# Design review: a minibinder against a bacterial nucleotidyltransferase

Target nucleotidyltransferase: MTSAFERLLADLSEAGVDYILVGGLAVAFCGHVRATEDVDILVQVDDENLARLLEVLAGFGEGAASGLQADDFTLEEGAIRVVEEFPLDIFTQMSGYRYEDLESMTTTRRVNDHTIRHLNIEGLITLKEESLRDKDQMDVAALRRIQEEEE

Starting minibinder, 94 residues: RRSYAYAYRPLEELLERSSEELLKARNAEVIIGGERIPLLEVDAEELWRRIDEEDENALIEMPDGERYRIADVSEEEFLRMFRELQRKARERRR

Predicted starting complex, target first:
Amino acid sequence: MTSAFERLLADLSEAGVDYILVGGLAVAFCGHVRATEDVDILVQVDDENLARLLEVLAGFGEGAASGLQADDFTLEEGAIRVVEEFPLDIFTQMSGYRYEDLESMTTTRRVNDHTIRHLNIEGLITLKEESLRDKDQMDVAALRRIQEEEE
Amino acid sequence: RRSYAYAYRPLEELLERSSEELLKARNAEVIIGGERIPLLEVDAEELWRRIDEEDENALIEMPDGERYRIADVSEEEFLRMFRELQRKARERRR
């Protein structure tokens, strides 16, 4: 894994941002490693959390996100993409699920002196099982296999 | 281009717009793999293949700069939606 995305995630955790790492990187953290360059996070929409998020984003890379404001983050499908050394997608809703709906299906990973929070296997399956994309169904199959082996 | 930020929405939200607004898609572009291709010059089946094999983050950009991501639908739904968008963009008005 590259250290550039680990620094961003560590900064989010250090600032106390309520986020959950999702997508391909979270799948890799759960044991199904495949190539991914994107960082995908799901964030809680409330004024204090968004303020902390925006402060971290202003220092991310060359400052492409510095023009973002809290009201750019609505509880709708879609994302805000920030392209720096790597692409970061910021979601407030995914497949009808919000931060609060998935928050109990998370786990953590230590990276250096920081803790990164990501969806666990159950949460990733929840997000992906109704997807019609082949990639997502392959992820679900792999994650279910890993889950069975842990039982 | 190195650093930038933008918002994107699901493709189905574009199709919820009025027929008058959808006519503006005649000047829309597909952004895929670093290329910009006029929407009306794109073959829907070839676009799906490229999304599936090359760049799942492909976008449709409307003339007003709004961006729509194509992902998270079946091939059948994509072809239906994209072809409908192309048809609406080709309609003659008045």

## The site

The binder's first strand paired with the target strand spanning Ala79 to Val83, through backbone hydrogen bonds from binder Tyr4, Tyr6 and Tyr8. Binder loops reached a neighboring, largely charged surface that included target Asp38, Arg81, Leu132 and Lys135. All structures and binding outcomes here were computed, not measured.

## The loop facing target Asp38

The first variant carried E56Q. Binder Glu56 formed a salt bridge with target Lys135 but also lay near the like-charged Asp38. In this binder, the swap was predicted to leave binding about the same. Gln56 made no steady target contact, so giving up an attraction may have offset relieving a repulsion. The starting design remained the running best.

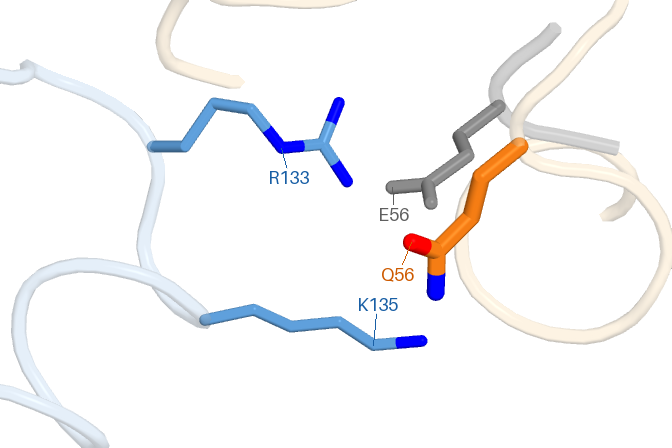
E56Q with target Arg133 and Lys135; in close-ups the old side chain is gray, the new one orange and target residues blue. In every panel, a dashed line is a polar contact in that particular model; only those that persist from model to model count as bonds in the text.

N57V replaced the adjacent asparagine, which hydrogen-bonded to target Asp38 and Arg81 and rested against the latter. Predicted binding deteriorated versus the running best. Valine still touched Arg81, but its side chain cannot form hydrogen bonds. That loss probably outweighed the new salt bridges from binder Asp55 to target Lys135 and from binder Arg69 to target Asp89.

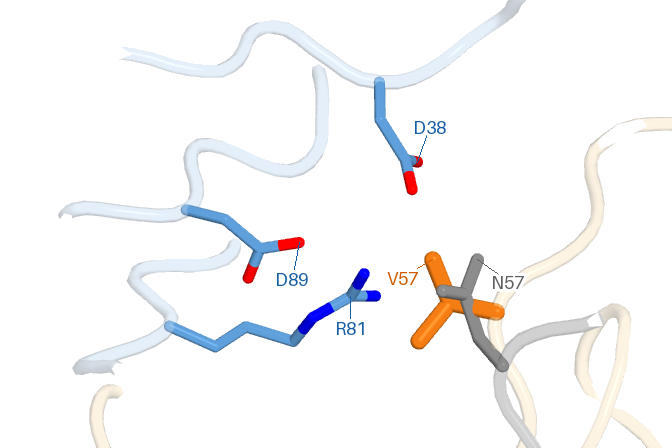
N57V with target Asp38, Arg81 and Asp89.

## The paired strands and their charged surroundings

A5I/V73A changed a first-strand alanine that sat against target Val82 and a loop valine that grazed target Leu132. Modelled target engagement improved, and this variant became the running best. Ile5 reached target Ala65, Leu68 and Ile80 as well as Val82, while Ala73 only brushed target Arg133. Binder Arg69 gained a salt bridge to target Asp89; binder Asn57 lost its hydrogen bond to Asp38, and Ser74 its contact with Leu132. Filling the hydrophobic patch between the target's helix and strand was the likeliest benefit, though this variant alone could not separate the swaps.

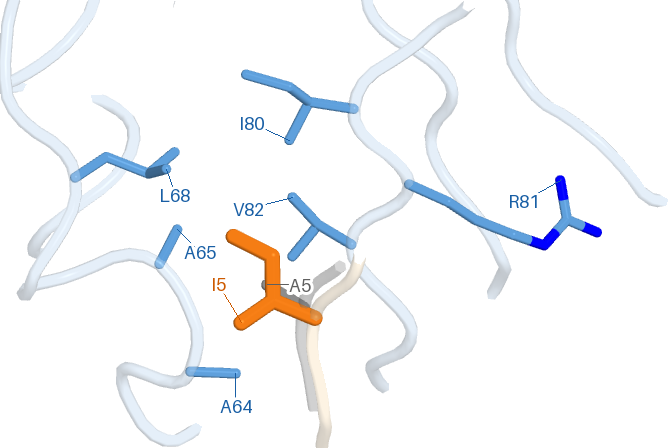
A5I with target Ala64, Ala65, Leu68, Ile80, Arg81 and Val82.

R69I, in the binder's fifth strand, replaced the arginine that now paired with target Asp89 while lying near the positively charged Arg81. The predicted binding outlook was strongly negative. Ile69 had no lasting target contact, and binder Asn57 lost its hydrogen bond to Arg81. A short, nonpolar side chain seemed poorly matched to this charged surface.

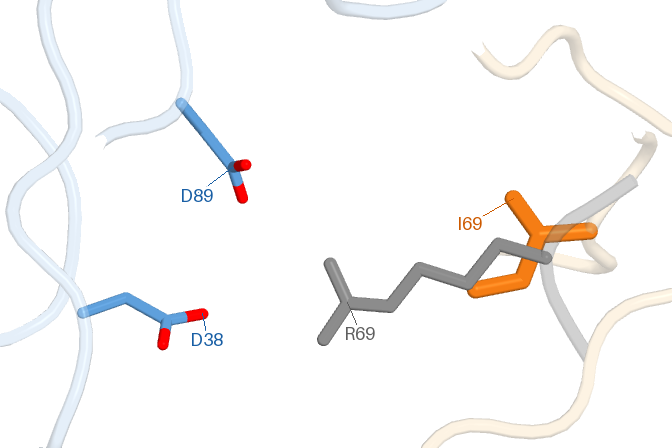
R69I with target Asp38 and Asp89.

E56L replaced the loop glutamate, which in the running best still lay near target Asp38. In this binder, the swap was predicted to reduce binding sharply. Leu56 found no steady partner, and the links from binder Asn57 to target Arg81 and binder Arg69 to target Asp89 disappeared. Since glutamine had been tolerated in the starting design, polarity may have mattered here more than charge.

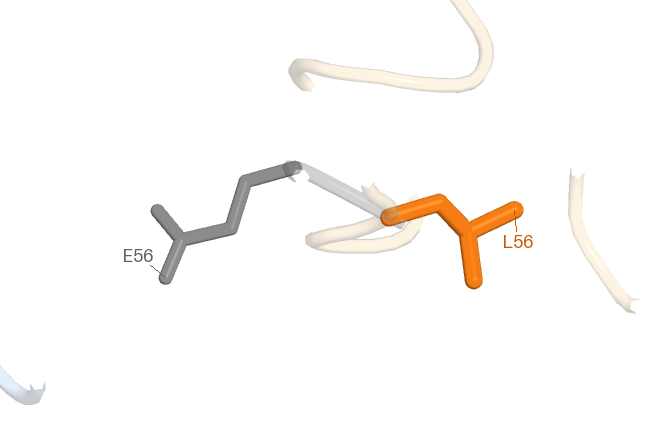
E56L, with the old binder laid onto the new pose and no target residue close enough to draw.

A7I enlarged a first-strand alanine that lightly touched target Ala79 and Ile80. Computed binding fell far below that of the running best. The binder could no longer be placed reliably, so its new contacts were unknown. A branched side chain may have lacked room where the strands met.

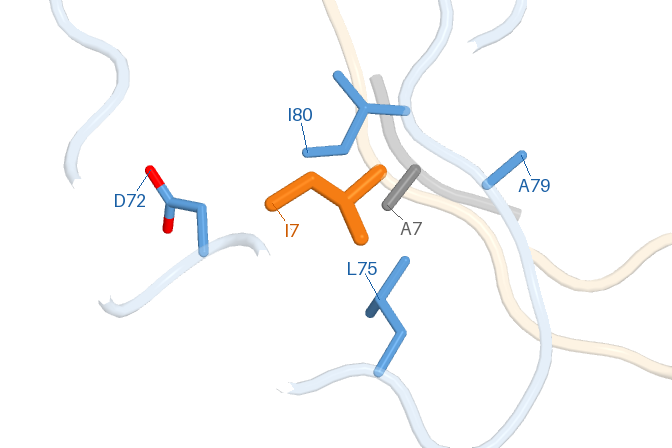
A7I with target Asp72, Leu75, Ala79 and Ile80.

## The binder's N-terminal end, beside target Val83

R2M replaced a loop arginine that only skimmed target Val83. Predicted target engagement was comparable to the running best, and the swap was not kept. Met2 made the same marginal contact, and binder Ser74 returned to target Leu132. The side chain at position 2 appeared to contribute little.

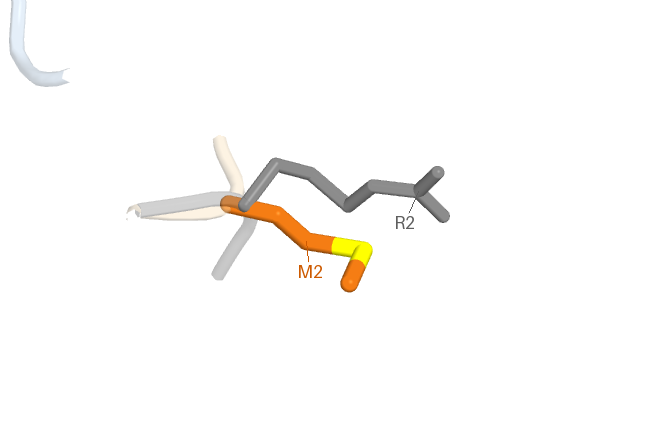
R2M, with no target residue close enough to draw.

Y4W altered the tyrosine that lay against target Val83 and shared a backbone hydrogen bond with it. The computed outlook for binding was much poorer. Trp4 kept both interactions, and the only change elsewhere was that binder Glu56 no longer sat near target Asp38. These contacts did not explain the loss.

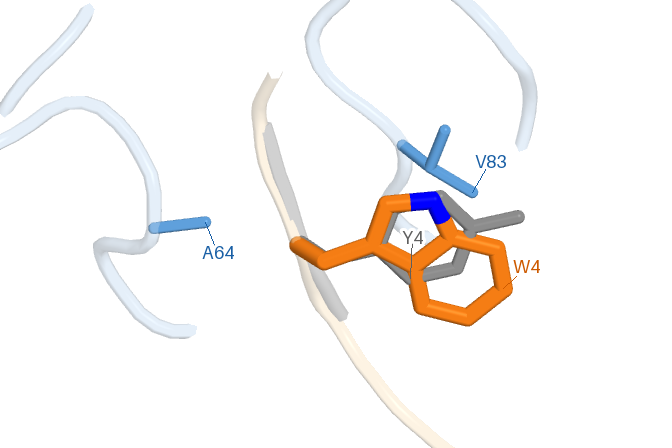
Y4W with target Ala64 and Val83.

Y4V/E56N shrank that same tyrosine on target Val83 and replaced the glutamate near target Asp38 with a shorter, neutral amide. Together, the swaps were predicted to weaken binding greatly. No dependable pose emerged. Losing the aromatic ring, shortening the loop side chain or both could have been responsible.

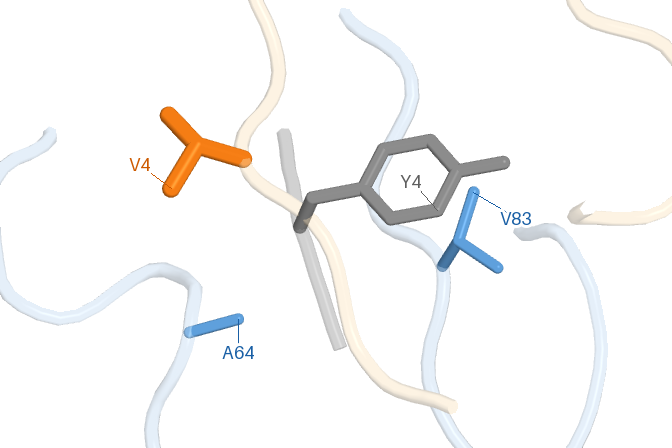
Y4V with target Ala64 and Val83.

## Along the first strand and into the first helix

E12P changed a glutamate in the binder's first helix that had no steady target contact. Predicted binding improved over the running best, and the swap was carried forward. Pro12 also stayed clear of the target. Elsewhere, binder Glu56 gained a salt bridge to target Arg133, binder Arg69 came near that same positive residue, and binder Ser74 settled against target Leu132. Proline restricts the backbone and may have steadied the junction of strand and helix, an indirect effect that the contacts could not confirm.

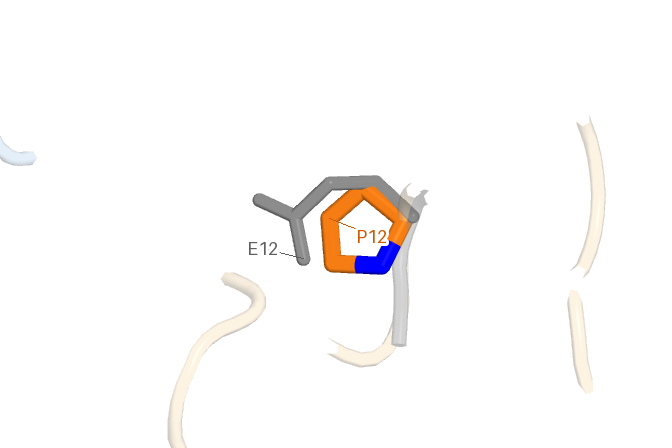
E12P, with no target residue near enough to show.

Y4L put an aliphatic side chain in place of the tyrosine paired with target Val83. Modelled engagement was reduced relative to the running best. Leu4 kept the backbone hydrogen bond but leaned on target Ala64 instead of Val83. Binder Arg1, Ser3 and Ile5 lost contacts with target Glu62, Glu84 and Ile80, respectively. Given the tryptophan result, tyrosine's particular size and shape seemed to matter more than hydrophobicity alone.

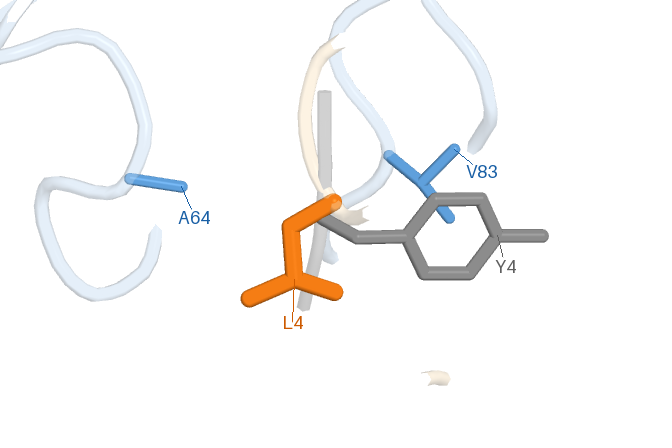
Y4L with target Ala64 and Val83.

P10A replaced the first-strand proline that rested on target Glu77. The predicted binding outlook was strongly unfavorable. Ala10 scarcely reached Glu77, and binder Asn57 no longer lay against target Arg81. The proline ring probably supplied both contact surface and a useful backbone constraint.

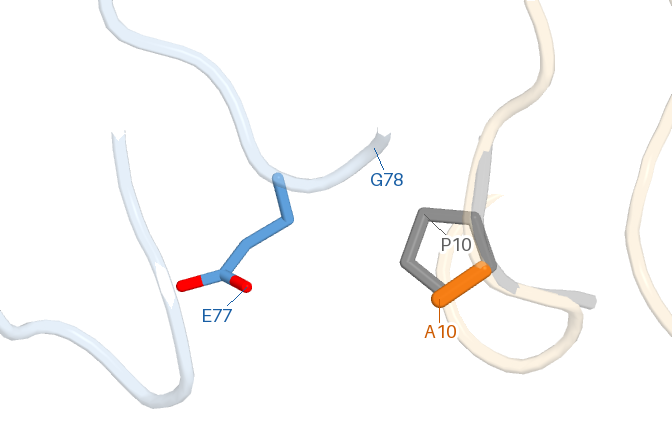
P10A with target Glu77 and Gly78.

A7P changed the strand alanine in light contact with target Ala79 and Ile80. In this binder, the swap was expected to cut binding severely. The modelled placement was too uncertain to assign contacts. Proline lacks a backbone amide hydrogen and fits poorly in mid-strand, so, taken with A7I, the result suggested a need for a small residue that preserves strand geometry.

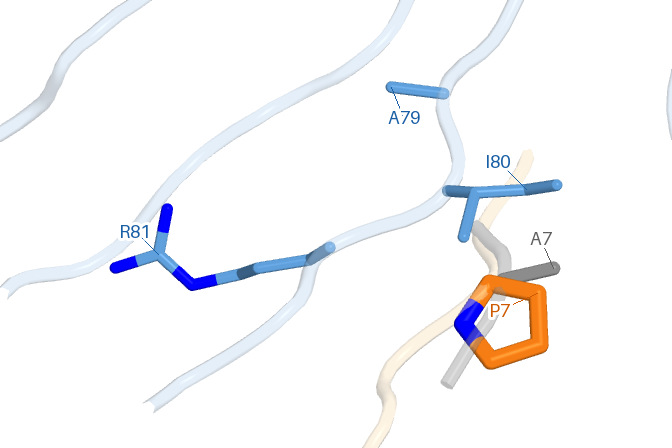
A7P laid onto the earlier design's pose, with target Ala79, Ile80 and Arg81.

R9T removed the first-strand arginine that formed a salt bridge with target Glu76. Predicted binding deteriorated steeply versus the running best, and no trustworthy arrangement of the complex was found. Threonine generally suits strands but is short and uncharged, making loss of the salt bridge a plausible cause.

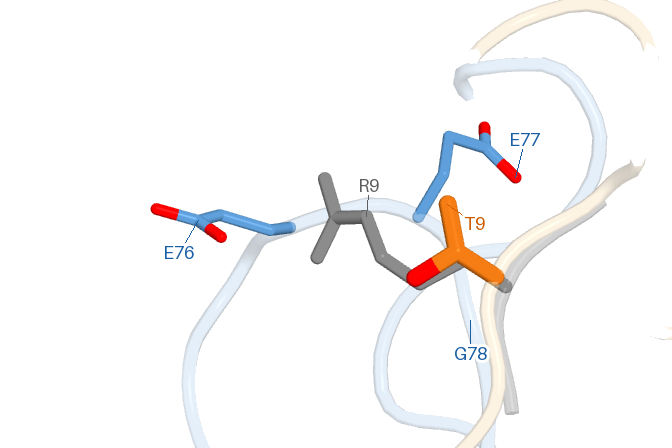
R9T with target Glu76, Glu77 and Gly78.

## The supporting helix and the polar contacts

M81L changed a methionine in the binder's fourth helix that made no sustained target contact. Computed target engagement improved, making this the running best. Binder Leu81 likewise had no steady partner on the target, and the salt bridge from binder Arg69 to target Asp89 was lost. The contacts did not account for the gain; better packing within the binder was one possibility.

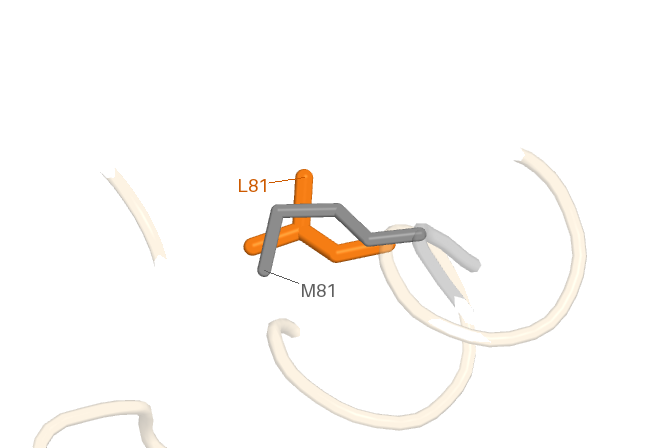
M81L, with no target residue within drawing distance.

R2K/N57V combined swaps at the arginine grazing target Val83 and the asparagine lying against target Arg81. The modelled binding outlook was far worse. Lys2 remained marginal, and Val57 only brushed target Asp38 and Arg81. Binder Tyr8 lost its hydrogen bond and packing with target Asp89, and binder Glu56 its salt bridge with target Lys135. The earlier N57V result made valine the likelier cause, but R2K was never tested alone.

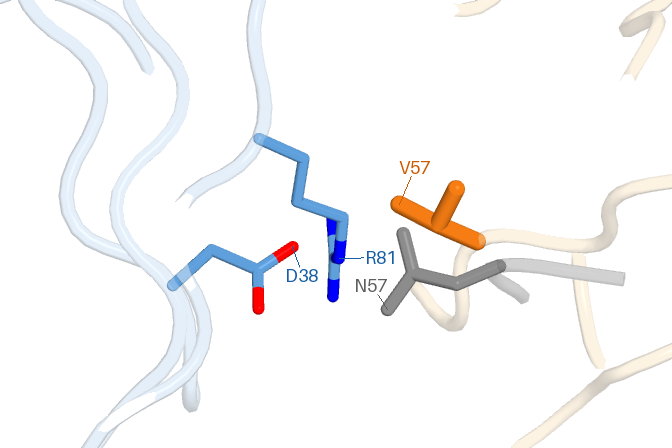
N57V with target Asp38 and Arg81.

R69K kept the positive charge of an arginine that now lay near target Arg133. In this binder, the swap was predicted to reduce binding. Lys69 sat near another positive residue, target Arg81. With isoleucine also disfavored, arginine's reach or its broad guanidinium group may have mattered, although the running best had no salt bridge here to explain the preference.

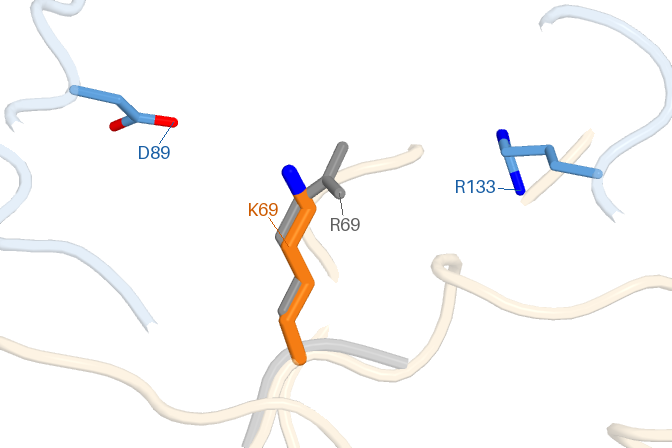
R69K with target Asp89 and Arg133.

## The hydrophobic patch around target Leu68

I5A restored alanine in place of the isoleucine nestled among target Ala65, Leu68, Ile80 and Val82. Predicted binding declined versus the running best. Ala5 touched only Val82, and a regained hydrogen bond from binder Asn57 to target Arg81 did not compensate. Because binder Ala73 stayed in place, this variant isolated a benefit of Ile5, most likely from burying the patch.

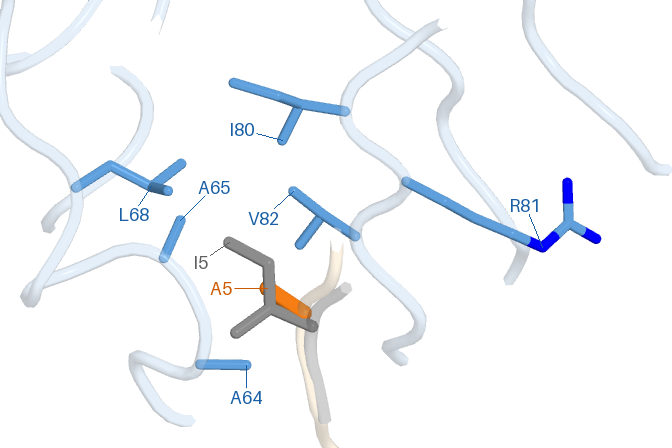
I5A with target Ala64, Ala65, Leu68, Ile80, Arg81 and Val82.

## The whole interface

The best design overall was A5I/E12P/V73A/M81L. Its predicted binding was far better than the starting design's, and its interface was modelled with confidence.

Final sequence: RRSYIYAYRPLPELLERSSEELLKARNAEVIIGGERIPLLEVDAEELWRRIDEEDENALIEMPDGERYRIADASEEEFLRLFRELQRKARERRR

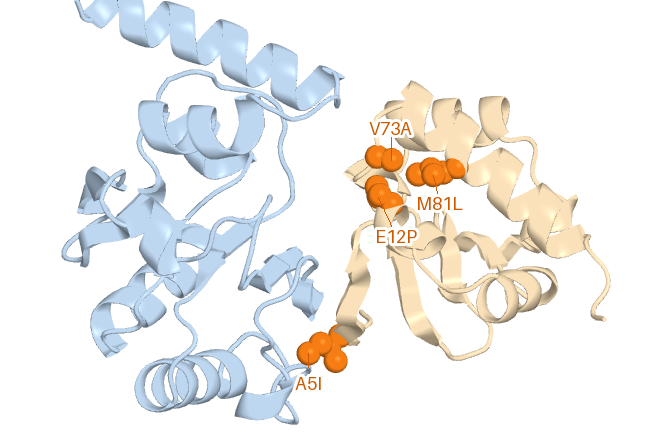
The final complex, with the target pale blue, the binder pale orange and side chains that differ from the start as orange spheres.

The predictions favored a binder strand paired with target Ala79 to Val83. Along it, they preferred tyrosine at position 4 against Val83, a substantial hydrophobic side chain such as Ile5 in the patch around Leu68, a small Ala7, a positive Arg9 for Glu76 and Pro10 against Glu77. Binder Tyr6 and Tyr8 added backbone pairing and contacts with target Arg81, with Tyr8 also reaching Asp89, but neither was varied.

On the charged flank, the predictions favored a polar residue at binder position 56, asparagine at 57 and arginine at 69. Pro12 and Leu81 apparently helped indirectly, position 2 tolerated methionine, and the role of Ala73 remained unresolved. The predictions argued against nonpolar swaps at 56, 57 and 69, lysine at 69, bulk or proline at 7, tryptophan or leucine at 4, and trimming the side chains at 5, 9 or 10.